# Design review: a nanobody against a Desulfovibrionaceae ATPase domain protein

Target sequence: MIRKVFETISLPGDSRRLAKDVVEYLGGHLSDPDALHDLDIILTEACANVCRHAYGGAAGRLQVRLTVNTGRYVELEIVDWGKGFAADARFENPGPDSEGGRGLYIMRMLSSDCQVHRRNGENVVFIHKDIGRARWKS

Starting nanobody sequence: EVQLVESGGGLVQPGGSLTLSCAASGFTFSDSLMAWYRQAPGKKRELVAYIYIDGYRRYMKSVKGRFTISRDNAKNSVYLQMNSLRAEDTAVYYCAAEDFGDDMLYWGQGTLVTVSS

The two are predicted to dock like this:
């Protein structure tokens, strides 16, 4: 099981580069372009939400904590330390018929599990994505 | 203010084809992820396909190779070409827009597709 941490500041250029770095790293493990593109979407949405909402328009810490269980799944934690306006309401965890959410709906539809946690000053978006054995690089 | 208007639904025989259209207004279409969802009777709404602002297309496994999503940014429209239709494709199909700038998901009113002999 592989664990890796990527960190940047919550500016649009820096957060996009971090998302691309994570996807590039995963490209060494996954052979499925659909899975890689889904993860790129998830990372782009989650990081963009941090940039827009976590720090009230200022820059702050943005971390991606990656777990790779080769042949089984990928997990992501997108972490910020913001207290920005409406930070606790930044993400909704809606049912399947919900009309809204700050990007959570697409993240949930592209993943196996999507959860939002707030603990010890951390805001965490947790993503679990099952990836079938045939979609991994040997 | 935001409008998504679907058209093109109807009754079709198995193996047939339909083209769904969705005309959009009230948001920056070229900066939005566009998607088609469907909801069969008694089931939860599910993603069918999406098309990114850069043109990347993703399909759920059961429709890949049979359905094609496309967009025309000049006409603020998204399309779903459905070929080789099966009974299990029967559902209400919804156009959706995810506005990247405000994190809102907008829905059309839906168009019914029935695949039946």

The target is an ATP-binding region ATPase domain protein from Desulfovibrionaceae. Its largely helical site combines acidic residues (Asp34, Asp38, Asp40, Glu45), basic ones (Arg16, Arg52, Arg102) and hydrophobic surface (Ile41, Tyr105, Ile106, Leu110). The starting nanobody sets CDR2 against the stretch from target Asp34 to Ile41, and CDR3 near target Glu45 and Arg52.

All structures here are computed models, and the binding outcomes are predictions drawn from them, not measurements. Numbering is sequential along each chain, with no antibody scheme. Every change is in the binder, and each variant is compared with its parent, the best design up to that point.

## 1. Serine in place of Arg58

Set against the parent, the variant with serine in place of Arg58 is predicted to be a far weaker binder. This CDR2 arginine lies against target Asp34 and forms a salt bridge with Asp38. Serine offers neither its reach nor its charge, which probably explains the loss, although the variant yields no reliable pose to inspect.

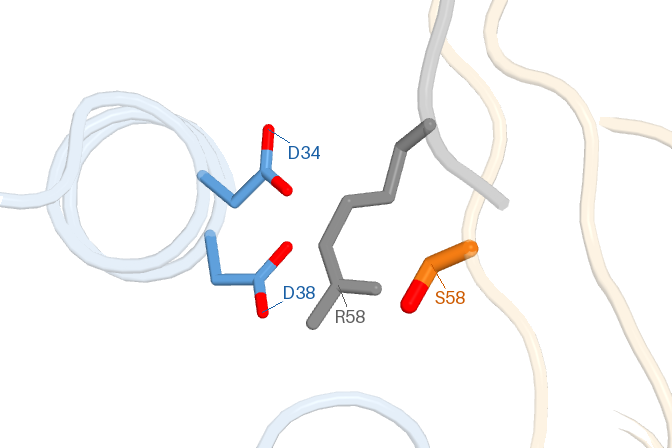
Serine (orange) in place of Arg58 (gray), with target Asp34 and Asp38 in blue. The close-ups each come from a single predicted structure, whose polar contacts are dashed; a bond that most other predictions lack is treated as absent in the text.

## 2. Leucine in place of Tyr50

Leucine in place of Tyr50 leaves the predicted hold on the target about as it was. The CDR2 tyrosine hydrogen-bonds to target Asp38 and touches Ile41 and Leu110. With leucine the binder shifts: Leu50 and framework Leu47 meet target Ile106 and Met109, while contacts with target Asp34 fall away. New hydrophobic packing seems to offset the lost polar bonds. The parent stays.

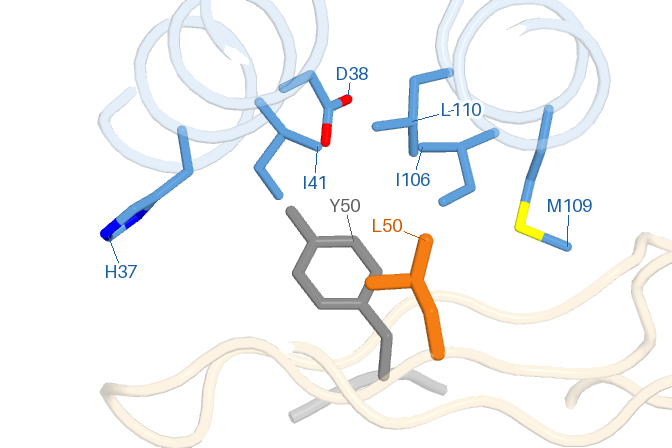
Leucine in place of Tyr50, with target Asp38, Ile41, Ile106, Met109 and Leu110.

## 3. Glycine in place of Arg58, phenylalanine in place of Gly101

With glycine in place of Arg58 and phenylalanine in place of Gly101, the modelled interaction suffers greatly, and no dependable pose emerges. Gly101, in CDR3, only grazes target Arg52 in the parent. Losing the Arg58 salt bridge could account for the result, so the phenylalanine cannot be judged.

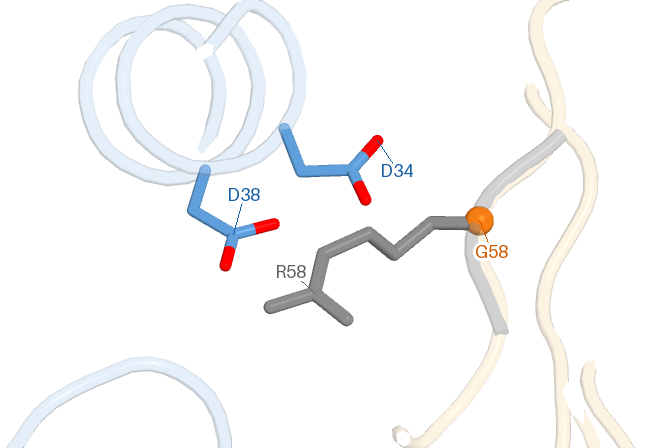
Glycine in place of Arg58, overlaid on the parent's pose beside target Asp34 and Asp38.

## 4. Glutamate in place of Gly101

The variant assessed here has glutamate in place of Gly101, and its predicted binding is weaker than the parent's. Target Arg52 is a potential partner, but the variant cannot be placed with confidence. Binder Glu98 and Asp103 already sit near target Glu45, so more negative charge in CDR3 may be unwelcome.

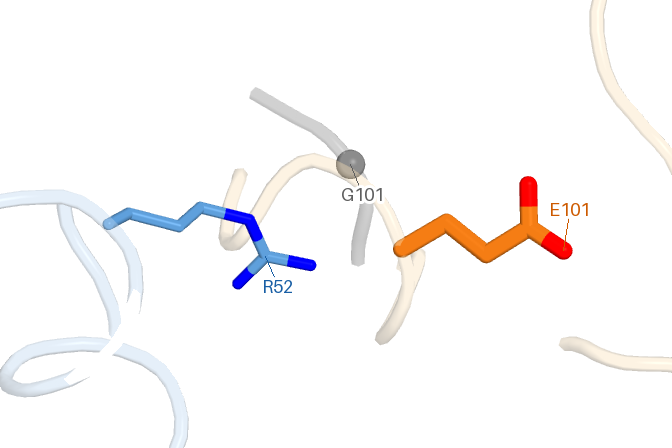
Glutamate in place of Gly101, with target Arg52.

## 5. Threonine in place of Arg58, aspartate in place of Glu98

With threonine in place of Arg58 and aspartate in place of Glu98, the variant is computed to be a much weaker binder. Its pose is uncertain. Threonine cannot form the salt bridge to target Asp38, while aspartate shortens the CDR3 side chain near target Glu45 without removing its charge. The missing arginine is the likelier cause, though the changes are not separated.

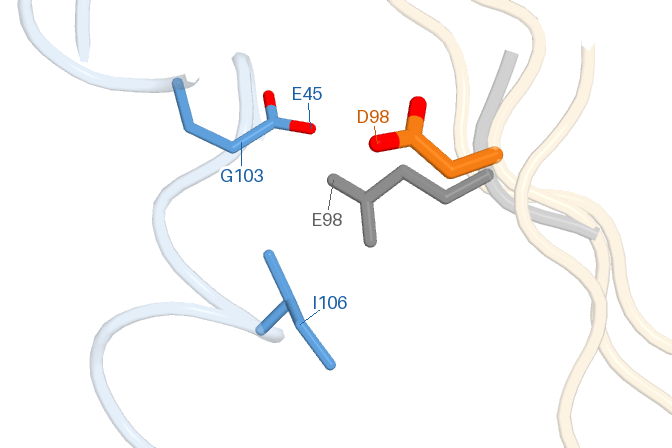
Aspartate in place of Glu98, overlaid on the parent's pose with target Glu45, Gly103 and Ile106.

## 6. Tryptophan in place of Arg58

Tryptophan in place of Arg58 leaves the predicted hold far looser, with no trustworthy pose. A large side chain fails as the small ones do, which suggests that target Asp34 and Asp38 call for a positive charge here.

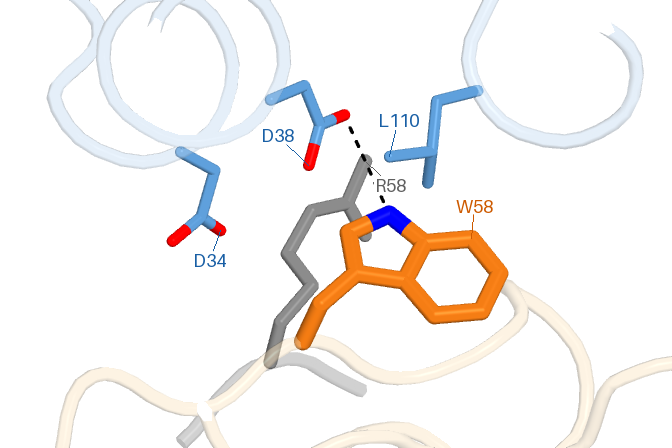
Tryptophan in place of Arg58, with target Asp34, Asp38 and Leu110.

## 7. Tryptophan in place of Leu105

With tryptophan in place of Leu105, the modelled interaction benefits. The CDR3 leucine rests on target Tyr105, whereas tryptophan reaches target Arg102, Gly103 and Ile106. The pose shifts, so that binder Asp54 gains a hydrogen bond to target His37 and binder Phe100 loses its backbone bond to target Arg52. The broad ring plausibly covers this surface better. This variant becomes the parent.

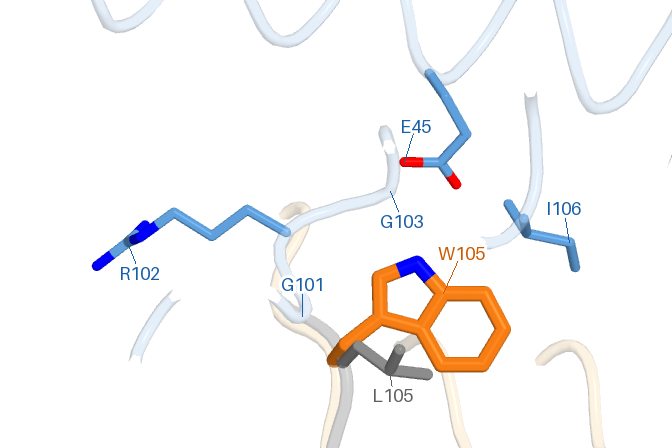
Tryptophan in place of Leu105, with the old binder overlaid on the new pose near target Arg102, Gly103 and Ile106.

## 8. Tryptophan in place of Tyr50

For the variant with tryptophan in place of Tyr50, predicted binding is far weaker than the parent's. The tyrosine bonds to both the side chain and backbone of target Asp38. Tryptophan gives no settled pose. Since leucine is tolerated in the earlier parent, excess bulk is a likelier explanation than the missing hydroxyl alone.

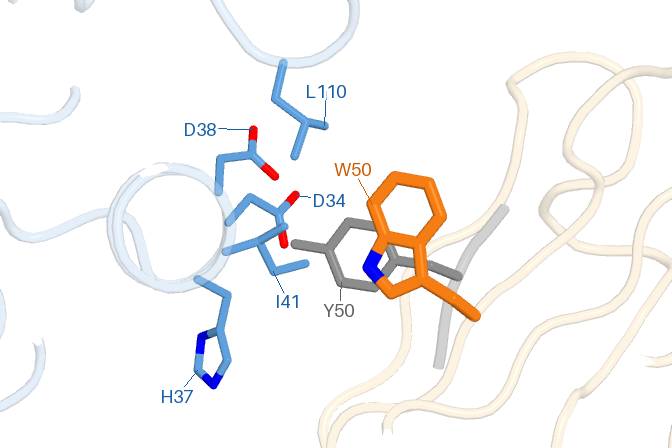
Tryptophan in place of Tyr50, with target His37, Asp38, Ile41 and Leu110.

## 9. Leucine in place of Tyr52, phenylalanine in place of Tyr56

Leucine in place of Tyr52 and phenylalanine in place of Tyr56 make a far weaker predicted binder, whose placement is unresolved. In the parent, these CDR2 tyrosines both touch target His37 and hydrogen-bond to target Asp40 and Asp34, respectively. Neither replacement side chain can make such bonds, and either loss could be responsible.

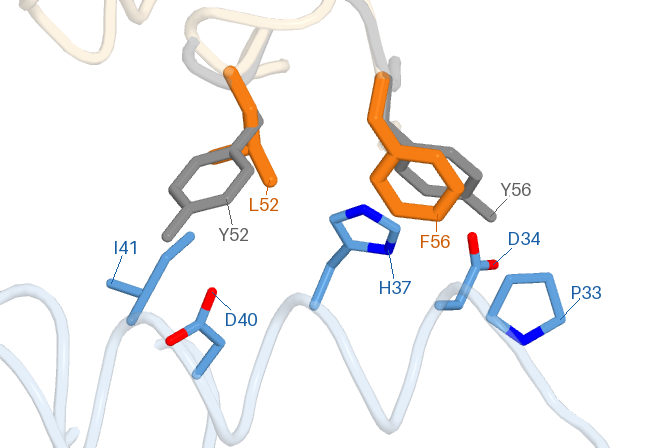
Leucine in place of Tyr52 and phenylalanine in place of Tyr56, overlaid on the parent's pose with target Asp34, His37 and Asp40.

## 10. Alanine in place of Met104, leucine in place of Trp105

Alanine in place of Met104 and leucine in place of Trp105 leave the computed hold looser. Both original residues lean on target Arg102, and the tryptophan also covers Gly103 and Ile106. Neither smaller residue keeps a consistent contact, so lost CDR3 packing is the probable cost.

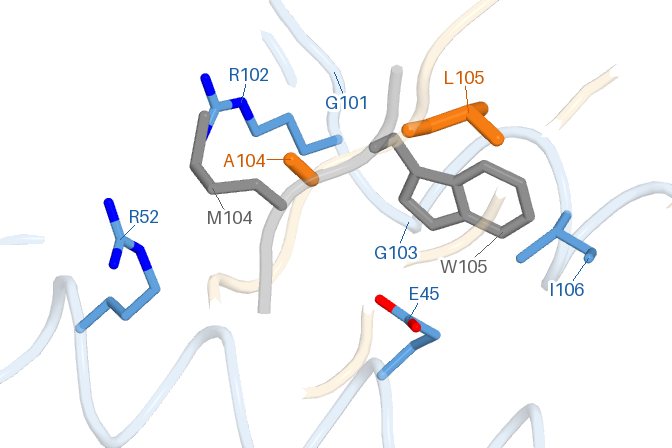
Alanine in place of Met104 and leucine in place of Trp105, with target Arg102, Gly103 and Ile106.

## 11. Alanine in place of Gly101, glutamine in place of Asp103

With alanine in place of Gly101 and glutamine in place of Asp103, the predicted interaction benefits. The aspartate lies against target Ala48 and Arg52. Glutamine keeps the Ala48 contact, reaches target Pro12 and hydrogen-bonds to Ser15, with a backbone bond to Arg52. Binder Trp105 also gains a bond to target Glu45. Position 101 makes no lasting contact either way, which points toward the glutamine, but alanine could help shape the loop. Both changes carry forward.

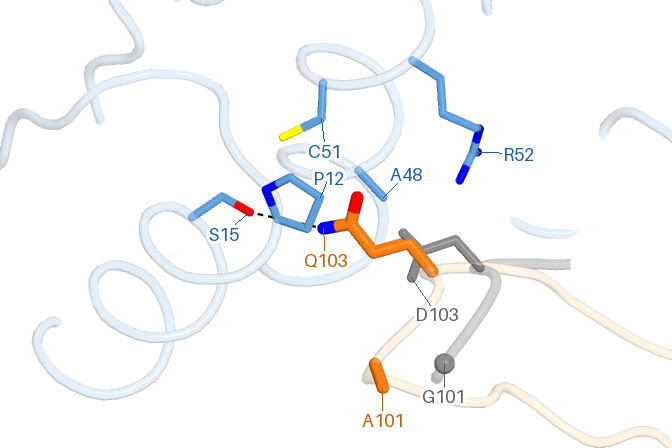
Alanine in place of Gly101 and glutamine in place of Asp103, with target Pro12, Ser15, Ala48 and Arg52.

## 12. Asparagine in place of Tyr52

This variant has asparagine in place of Tyr52, and its predicted binding is weaker than the parent's. Tyrosine hydrogen-bonds to target Arg16 and Asp40 and sits against His37 and Ile41. Asparagine merely brushes the latter two, apparently too small to fill the ring's role.

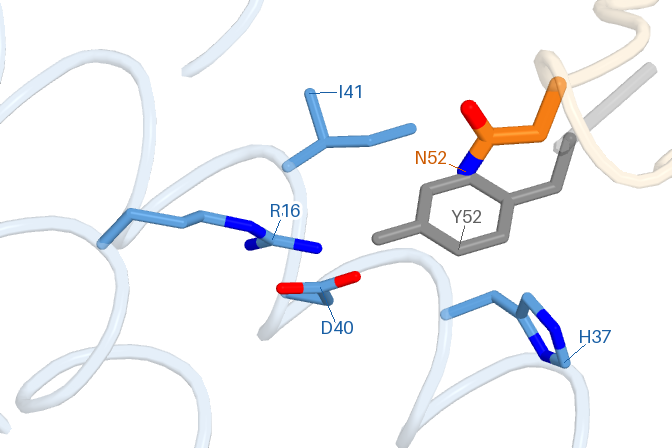
Asparagine in place of Tyr52, with target Arg16, His37, Asp40 and Ile41.

## 13. Isoleucine in place of Tyr56

The variant with isoleucine in place of Tyr56 is expected to be a far weaker binder than the parent. The tyrosine spans target Pro33, Asp34 and His37, bonding to the backbone and side chain of Asp34. No convincing pose remains, presumably because isoleucine supplies neither a flat ring nor a hydroxyl.

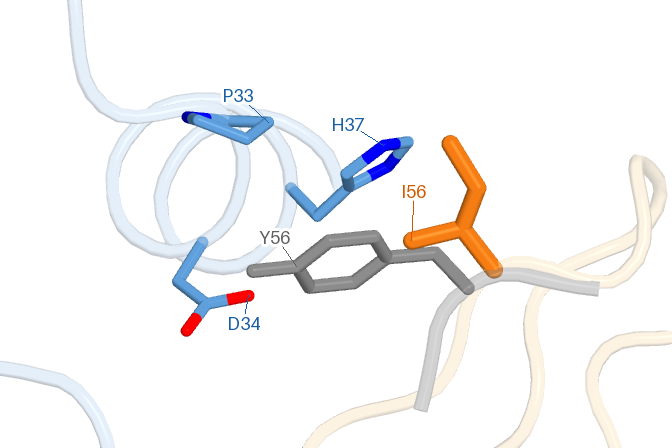
Isoleucine in place of Tyr56, with target Pro33, Asp34 and His37.

## 14. Tyrosine in place of both Phe100 and Trp105

Tyrosine in place of both Phe100 and Trp105 leaves the modelled hold looser. Position 100 still touches target Arg16 and Thr44. At 105, tyrosine keeps a bond to target Glu45 and adds one to Arg52, but trades Ile106 for charged neighbours. Losing that hydrophobic contact may matter, though a cost at position 100 cannot be excluded.

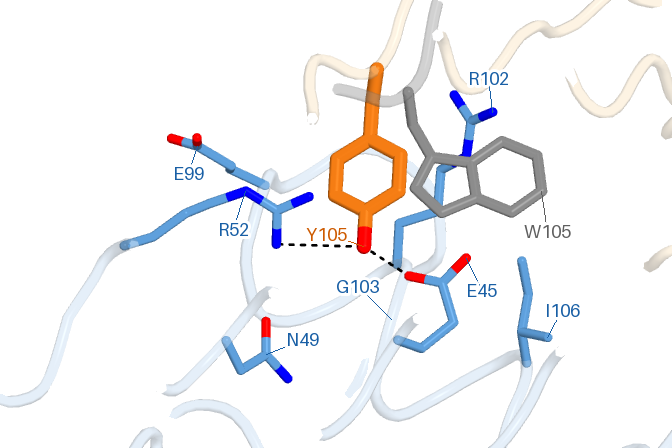
Tyrosine in place of Trp105, with target Glu45, Arg52, Glu99, Arg102 and Ile106.

## 15. Histidine in place of Tyr52

With histidine in place of Tyr52, the predicted interaction benefits greatly. Histidine retains the contacts with target His37 and Ile41 and the hydrogen bond to Asp40, but drops the bond to Arg16. Binder Gln103 now also touches target Cys51. A compact polar ring may fit better beside Asp40, but the contacts do not explain so large a gain. This variant becomes the parent.

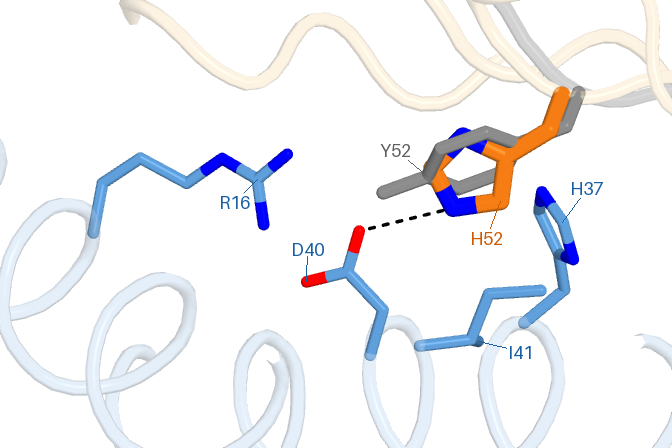
Histidine in place of Tyr52, with target Arg16, His37, Asp40 and Ile41.

## 16. Leucine in place of Trp105

For the variant with leucine in place of Trp105, computed binding is weaker than the parent's. Tryptophan hydrogen-bonds to target Glu45 and rests against Ile106, while leucine finds no stable partner. With binder Met104 unchanged, this comparison isolates the tryptophan's contribution.

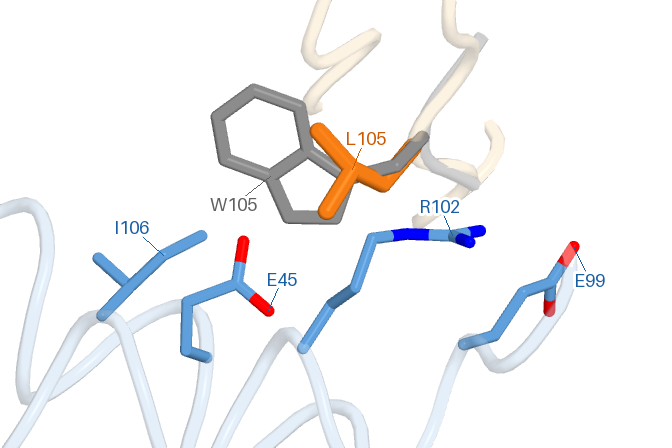
Leucine in place of Trp105, with target Glu45, Glu99, Arg102 and Ile106.

## What this target wants from a binder

The best design is variant 15, which carries His52, Ala101, Gln103 and Trp105 and is predicted to bind far more strongly than the start.

Final sequence: EVQLVESGGGLVQPGGSLTLSCAASGFTFSDSLMAWYRQAPGKKRELVAYIHIDGYRRYMKSVKGRFTISRDNAKNSVYLQMNSLRAEDTAVYYCAAEDFADQMWYWGQGTLVTVSS

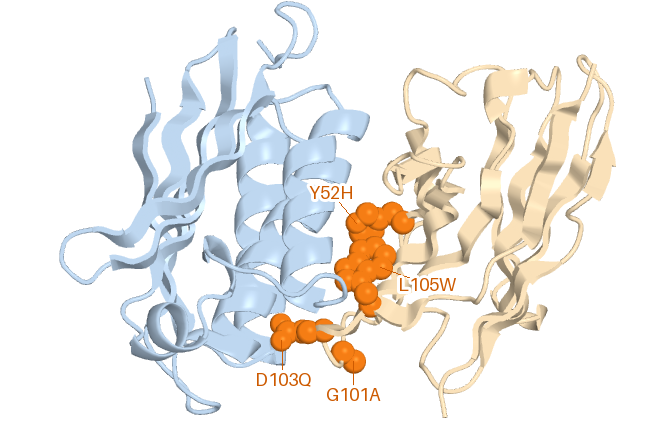
The final complex, with the target pale blue, the binder pale orange and the side chains that differ from the start as orange spheres.

The predictions favor a CDR2 matched to the target's acidic helix: arginine at 58 for target Asp34 and Asp38, tyrosine at 56 for Asp34 and His37, and histidine at 52 for Asp40. Binder position 50 suits tyrosine and, in the starting design, tolerates leucine. In CDR3 they favor tryptophan at 105, spanning target Glu45 and Ile106, and neutral glutamine at 103 together with alanine at 101.

They argue against removing the binder's charge at 58, crowding 50 with tryptophan, giving up the ring at 52 or 56, adding an acid at 101, or shrinking 105.